# Side-chain edits in a minibinder against a DUF1893 domain-containing protein

The target is a DUF1893 domain-containing protein from Bacillota.

Target sequence: MDILEYGKEQLIERDLNLLVLKEDKEIVFQSNKMGILPMYEFYRLNFEEEVYVIDKFIGLGASRLLLNSKSKLMGLFTFVISKDAKELLKDNNIEVVKEREVEKILNKDKTDFCPIEKLSMENEKFDVFLEKLEEFIGKMKQK

Starting binder sequence: NEMSDEEALEYLLRLMDELFDEAKKNDDPEAAEAVYSEYNSPFFKLAKKLGKMDLYLDFLEKFADFFQ

Structure prediction before any mutation:
Amino acid sequence: MDILEYGKEQLIERDLNLLVLKEDKEIVFQSNKMGILPMYEFYRLNFEEEVYVIDKFIGLGASRLLLNSKSKLMGLFTFVISKDAKELLKDNNIEVVKEREVEKILNKDKTDFCPIEKLSMENEKFDVFLEKLEEFIGKMKQK
Amino acid sequence: NEMSDEEALEYLLRLMDELFDEAKKNDDPEAAEAVYSEYNSPFFKLAKKLGKMDLYLDFLEKFADFFQ
């Protein structure tokens, strides 16, 4: 059985938003948290082995965290991916298996990007993006 | 006499749309997140059972506009 197809079934049956597997199906990370938190928390593990990643949504922020992860990405599946995230991953030689691609992730009525997408677009250097992302996450937890 | 699985799926779709629209109207991201957290799993299971995964992907696409 294809490891990505297995992971897709497991993501659904376990009611998760992010699942990270090794080739032998060992679960490295799992989360049902919303937004950027699952991918951010996986990034912070500094896991250095080969992984397969199964996700519900991938935007620019999550893509940048994956591309800068210490893990070697061997396969990636997501149900929904943004056009910008797909192009970024493709430019970095990552072919995404997906069910659907969307044009962009915006604030519907104002054409403003979501906070995480905006941070990713405004900060070309990953270190600066990461610093601001961590400030954003810290403020959410203080609420 | 009883609500069919297809009628239940349609009802759930309408309910989630109404709750998401209300959350957006009120600028209430916690309410929007709660709708996803409450209904995502039962909606997926019902859509899968009925072979209507396109409806689930439509739901995720609407939520992607709210994503982040």

All structures and binding effects described here are computed predictions that only experiments could confirm.

## Round 1: D58S+L60V+A64W

The starting binder is the first template, the design against which edits are judged. It has no reliable modelled pose, so no target partners can be assigned to its Asp58, Leu60 or Ala64, all in helix 3. Together, D58S+L60V+A64W is predicted to diminish binding and is discarded. The variant's placement is equally uncertain, leaving the loss unexplained.

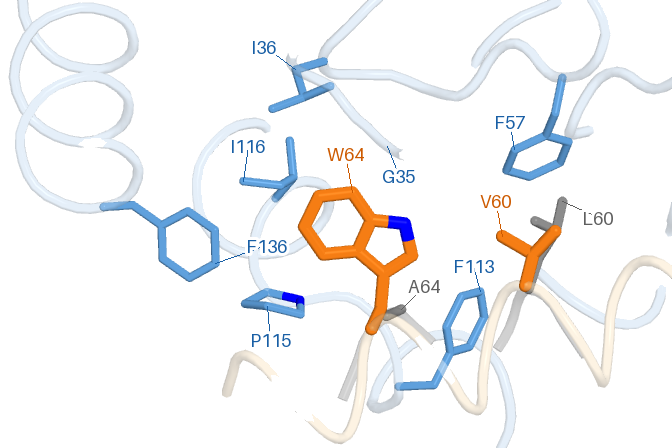
A64W and L60V near target Ile36, Phe57 and Pro115, with old side chains gray, new ones orange and target residues blue. These views use one predicted model apiece and draw its polar contacts as dashes; only those that persist from model to model count as bonds in the text.

## Round 2: L57K+D65E+F67L

These helix 3 edits put a charge in place of Leu57, lengthen the acid at 65 and remove the ring of Phe67, none of which has a known partner. The variant ranks worse and is dropped. No trustworthy pose emerges to show why.

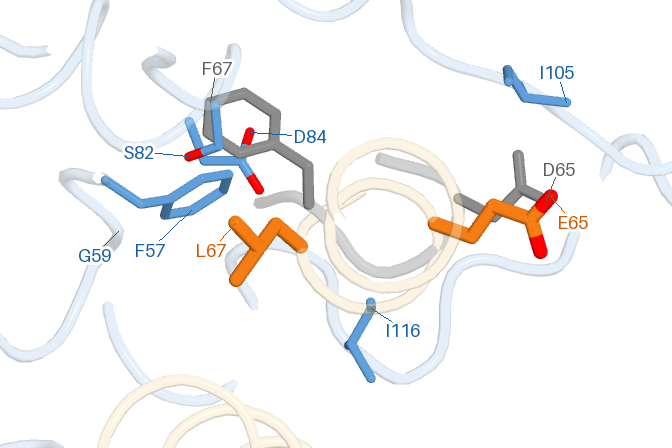
F67L and D65E near target Phe57, Ile105 and Ile116.

## Round 3: Y36I+N40Y+D58Q

In helix 2, Tyr36 loses its ring and Asn40 acquires one, while Asp58 in helix 3 becomes neutral. Their original contacts are unknown. Predicted affinity is about the same, and the template stays. The binder still has no settled position on the target.

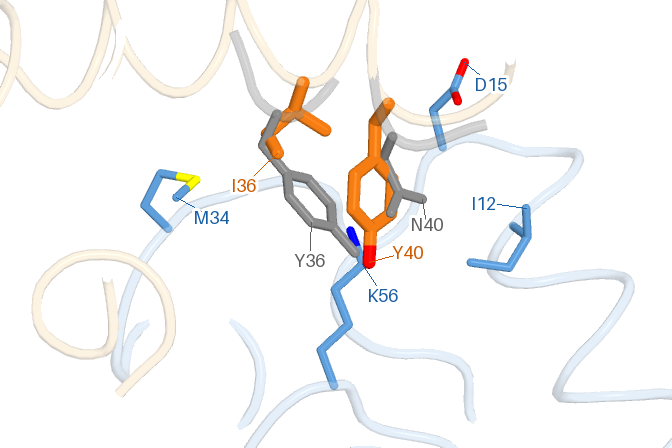
Y36I and N40Y near target Ile12, Asp15, Met34 and Lys56.

## Round 4: Y36V+S41Y+L60W

Here the binder's Tyr36 shrinks, while Ser41 (helix 2) and Leu60 become large aromatics, again with no established contacts to start from. The result is a predicted loss, and the edits are set aside. The pose is too uncertain to suggest a cause.

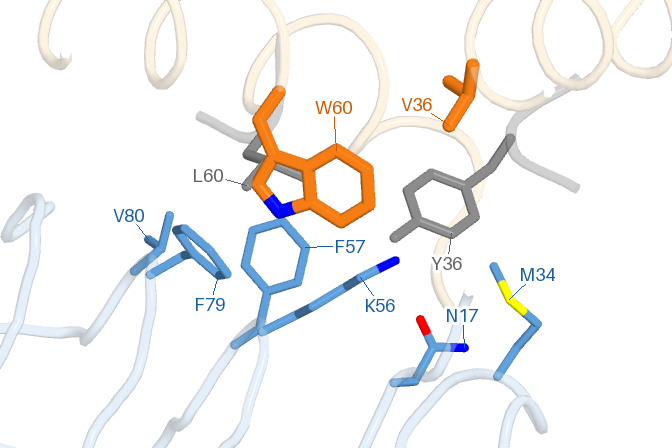
L60W and Y36V near target Met34, Lys56, Phe57 and Phe79.

## Round 5: Y56N+L60E+F63I

Helix 3 gives up the rings of Tyr56 and Phe63 and takes an acid in place of Leu60, all without assigned partners. Predicted affinity is lower, so the template is retained. Less nonpolar surface may be available to bury, but there is no dependable pose to check this against.

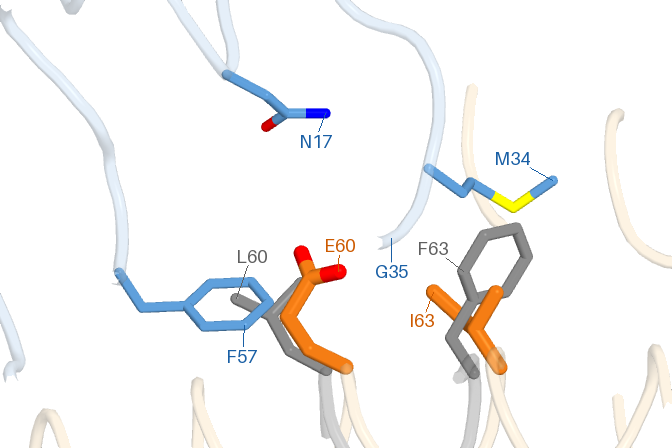
L60E and F63I near target Asn17, Met34 and Phe57.

## Round 6: L57W+F67W+Q68L

Tryptophans replace the binder's Leu57 and Phe67, and leucine replaces the terminal Gln68. What the old residues touch is undetermined. This combination ranks worse and is not kept. The added hydrophobic bulk does not produce a defined interface.

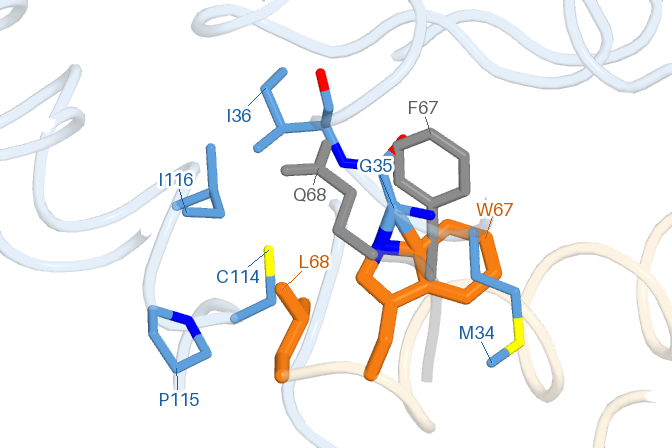
Q68L and F67W near target Met34, Ile36 and Pro115.

## Round 7: E33L+F67M

Glu33 in helix 2 turns nonpolar, and Phe67 becomes a flexible methionine. Neither has identifiable contacts in the template. The pair is predicted to diminish binding and is discarded. With the binder still unplaced, the reason is unclear.

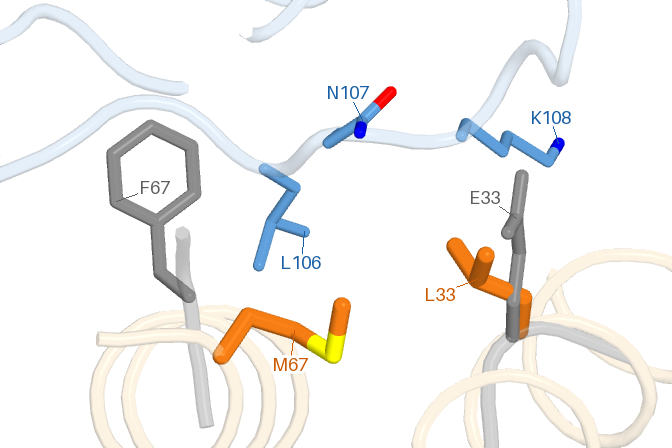
F67M and E33L near target Leu106, Asn107 and Lys108.

## Round 8: F44Y+D65I

Phe44 in helix 2 gains a hydroxyl, and Asp65 in helix 3 becomes a branched hydrocarbon. Neither old residue has a known partner. The outcome is a large predicted gain, and this variant becomes the template.

A credible pose now appears, with binder Tyr44 against target Ile12 and Phe79, and binder Ile65 against target Phe57. Removing a charge beside an aromatic ring plausibly makes that surface easier to bury, though the two edits cannot be credited separately.

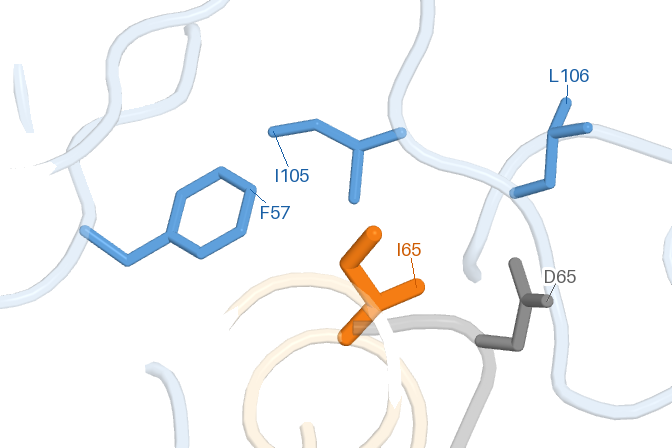
D65I near target Phe57, Ile105 and Leu106.

## Round 9: L57K+L60Y

Binder Leu57 rests on target Phe79, Glu99 and Arg100, and binder Leu60 on target Lys56, Phe79 and Val80. Changing them to lysine and tyrosine is predicted to diminish binding sharply, and both leucines stay. The pose becomes unreliable again. A charge and a bulky ring probably fit poorly where two aliphatic side chains meet on the target's Phe79.

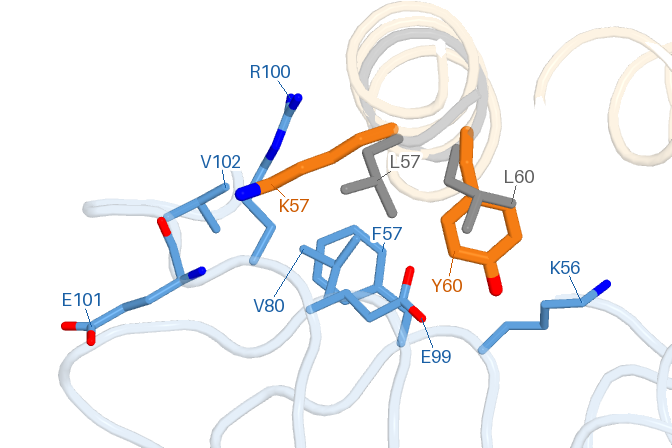
L60Y and L57K near target Lys56, Val80, Glu99 and Arg100.

## Round 10: I65N+F66K+F67W

At the end of helix 3, Ile65 touches target Phe57, Phe66 has no persistent partner, and Phe67 lies on target Met34. Predicted affinity is lower with the three edits, which are dropped.

Binder Asn65 hydrogen-bonds to the backbone of target Leu106, Lys66 finds no steady partner, and Trp67 remains on Met34. Elsewhere, binder Ser41 loses its hydrogen bond to target Asp15. The new polar contact may not make up for what is lost, but no single edit can be blamed.

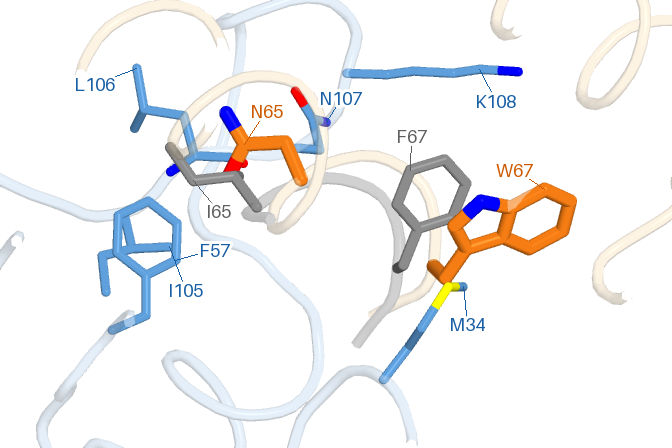
I65N and F67W near target Met34, Phe57 and Leu106.

## Round 11: K45M+A64I+I65V

Lys45 in helix 2 only grazes target Ile12 and Glu13, while binder Ala64 and Ile65 both contact target Phe57. The edited design ranks about level with the template, which is kept.

Binder Met45 brushes Ile12, Ile64 reaches target Phe57 and Ile105, and Val65 shifts to target Asn107 and Lys108. Packing seems to be redistributed with little net benefit.

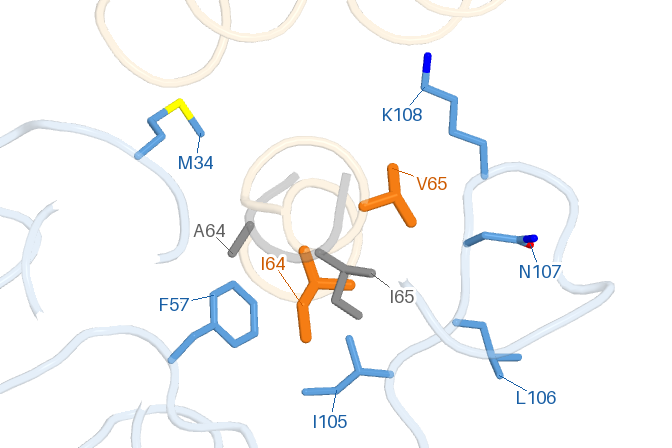
I65V and A64I near target Phe57, Ile105, Asn107 and Lys108.

## Round 12: Y36L+D54W+I65F

Binder Tyr36 hydrogen-bonds to target Asn17 and Lys56 and packs against Asn17 and Met34. Asp54 in helix 3 holds target Arg100 by a salt bridge and a backbone hydrogen bond, and Ile65 contacts target Phe57. The three edits bring a large predicted loss and are rejected.

Binder Leu36 keeps only Met34, Trp54 keeps only the backbone bond, and Phe65 moves to target Lys108 and Cys114. The bond from binder Ser41 to target Asp15 also disappears. New packing by binder Glu61, Phe67 and Gln68 apparently cannot replace these polar links.

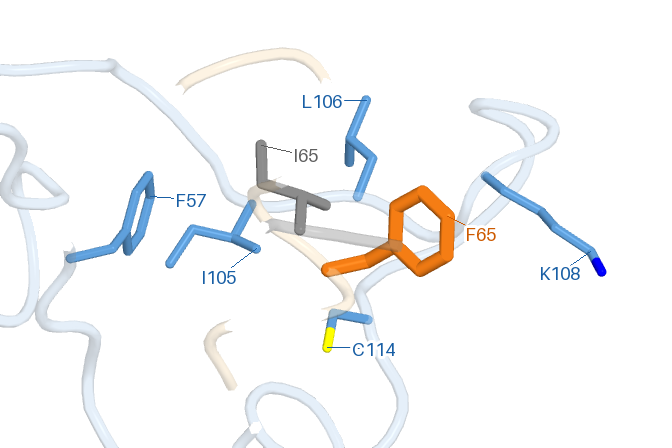
I65F near target Phe57, Lys108 and Cys114.

## Round 13: S41A+L57A

Binder Ser41 hydrogen-bonds to target Asp15, and binder Leu57 spans target Phe79, Glu99 and Arg100. With both trimmed to alanine, predicted affinity is much lower, and the template stands.

Binder Ala41 has no lasting contact, and Ala57 reaches only Arg100. The missing hydroxyl and the reduced cover over Phe79 could each contribute.

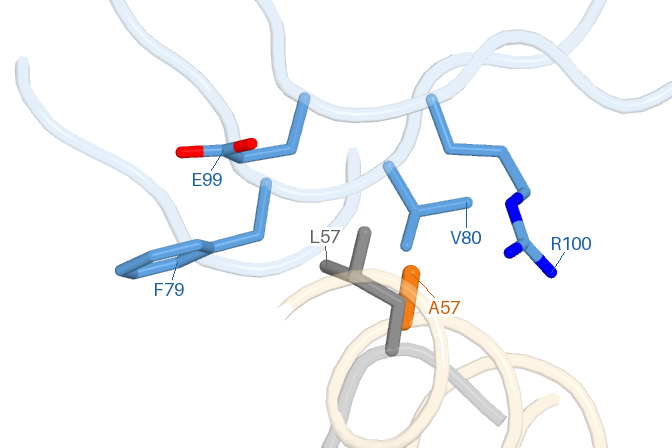
L57A near target Phe79, Glu99 and Arg100.

## Round 14: Y36D+E61Q+I65N

Binder Tyr36 engages target Asn17, Met34 and Lys56. Glu61 in helix 3 forms a salt bridge with target Arg100 and touches Val102, while Ile65 lies on target Phe57. This set is predicted to boost binding and becomes the template.

Binder Gln61 hydrogen-bonds to Arg100 and packs on both Val80 and Val102, a setting that may suit a neutral amide. Asn65 makes a backbone-to-backbone hydrogen bond with target Lys108. Asp36 keeps Met34 but sits near target Asp15, a potentially repulsive pairing. Helix 2 also gains links from Asn40 to target Lys56, Ser41 to the backbone of target Ile12, and Lys48 to target Glu5. Since I65N also appears in the predicted loss of round 10, its value probably depends on the accompanying edits.

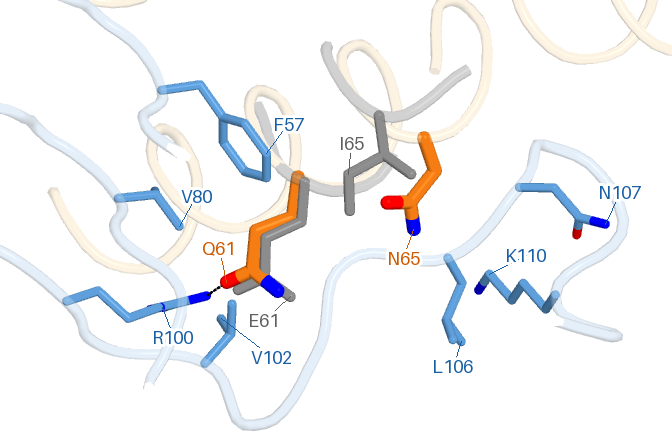
E61Q and I65N near target Val80, Arg100, Val102 and Leu106.

## Round 15: D27Y+N65Q

The binder's loop residue Asp27 forms a salt bridge with target Lys108, which also bonds to the backbone of binder Asn65. The double edit ranks worse and is not carried forward.

Binder Tyr27 has no stable partner, and Gln65 only skims target Ile105. Binder Lys24 loses its bond to the Lys108 backbone, and Gln61 leaves target Val80. A looser hold around Lys108 is a likely cause.

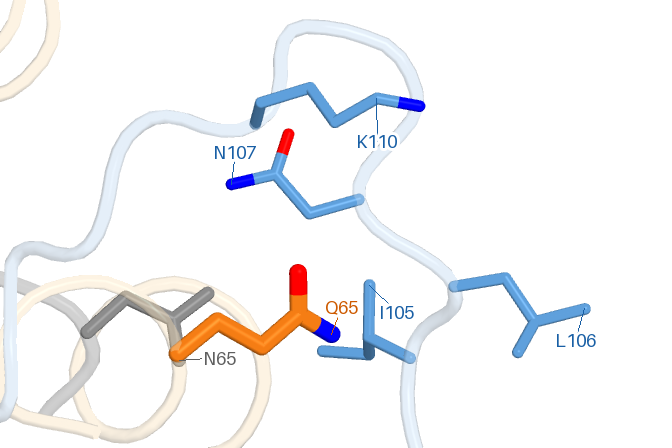
N65Q near target Ile105, Leu106 and Asn107.

## Round 16: D36Y+N40W+F63L

Binder Asp36 lies near target Asp15 and touches Met34, Asn40 hydrogen-bonds to target Lys56, and Phe63 packs against Met34. The edits are predicted to diminish binding greatly and are discarded.

No reliable pose survives. Tyrosine at 36 is compatible with the round 8 pose, so suspicion falls on the bulk of Trp40, the smaller Leu63, or the combination.

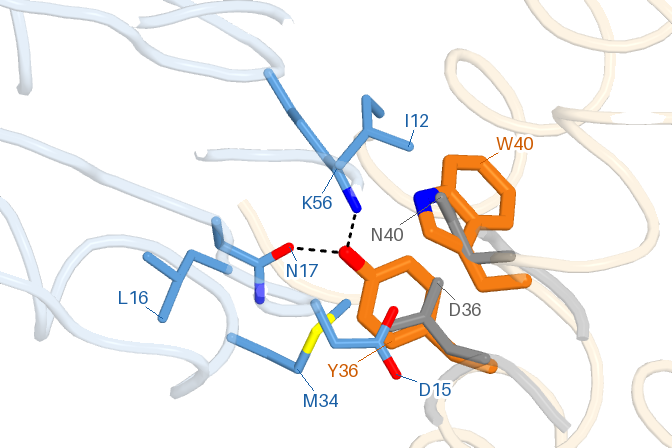
D36Y and N40W near target Asp15, Asn17, Met34 and Lys56.

## Round 17: D58H+F66H

Binder Asp58 forms a salt bridge with target Arg100, and binder Phe66 leans on target Lys108. Two histidines in their place give a large predicted loss, leaving the template unchanged.

Binder His66 still contacts Lys108, and Gln68 picks up target Phe57. However, His58 scarcely reaches Arg100, and binder Asp54 loses its backbone bond to that arginine. Weaker anchoring of Arg100 is the likeliest explanation, as a mostly neutral histidine cannot supply the opposing charge.

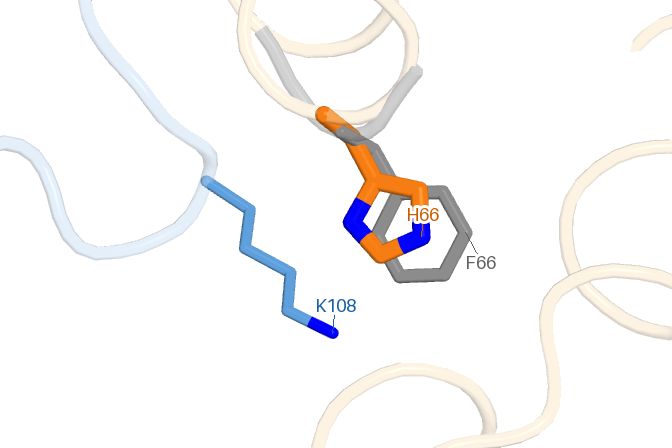
F66H beside target Lys108.

## Round 18: E33K+K45Y+F67M

Binder Glu33 and Phe67 both contact target Met34, and in this template Lys45 forms a salt bridge with target Glu13. Predicted affinity is much higher with the three edits, and they are kept.

Binder Tyr45 packs on target Ile12 while hydrogen-bonding to Glu13, so its ring and hydroxyl plausibly serve both neighbours. Met67 stays on Met34, and Lys33 only brushes target Asn32. Binder Ser37 gains a hydrogen bond to target Asp15, and Leu60 gains packing on target Lys56 and Phe57. These changes appear to outweigh the lost links from binder Lys24 and Asp27 to Lys108 and from Asn40 to Lys56. No edit is isolated, and F67M is also part of the predicted loss in round 7.

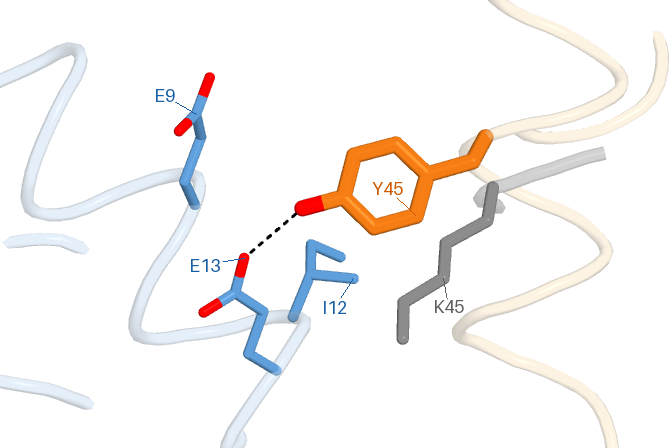
K45Y near target Glu9, Ile12 and Glu13.

## The resulting design and the target's preferences

The best design overall comes from round 18 and carries E33K+Y36D+F44Y+K45Y+E61Q+D65N+F67M. It ranks far better than the start and has a confidently predicted interface.

Final binder sequence: NEMSDEEALEYLLRLMDELFDEAKKNDDPEAAKAVDSEYNSPFYYLAKKLGKMDLYLDFLQKFANFMQ

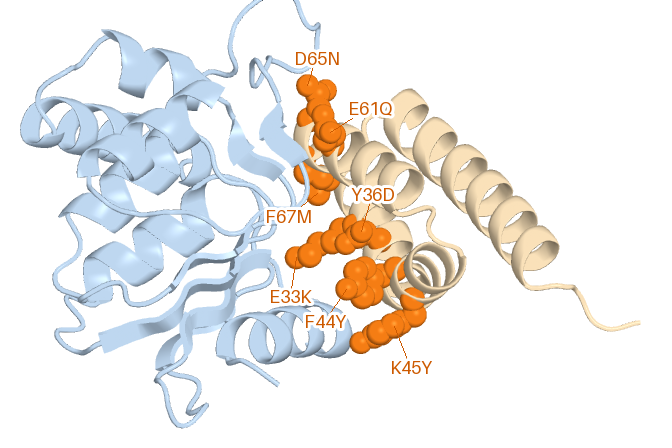
The final complex, with the target pale blue, the binder pale orange and side chains that differ from the start as orange spheres.

The predictions favor a nonpolar centre over the target's Phe79 and Phe57, formed by binder Tyr44, Tyr56, Leu57, Leu60 and Ala64, with Phe63 and Met67 covering target Met34. Around it, they favor acids at binder 54 and 58 and a glutamine at 61, all facing target Arg100. On helix 2, they favor tyrosine at 45 for target Ile12 and Glu13, serine at 37 for target Asp15, and lysine at 48 for target Glu5. At the binder's C-terminus, Asn65, Phe66 and Gln68 hydrogen-bond to the target segment from Leu106 to Lys108, largely through backbone atoms.

Because every round combines edits, the cautions are also inferences. The predictions argue against shrinking, enlarging or charging the binder's leucines at 57 and 60, removing the acids that hold target Arg100, and placing tryptophan at binder 40 or 67. Binder Asp36 remains close to the like charge of target Asp15, so it may be tolerated more than preferred.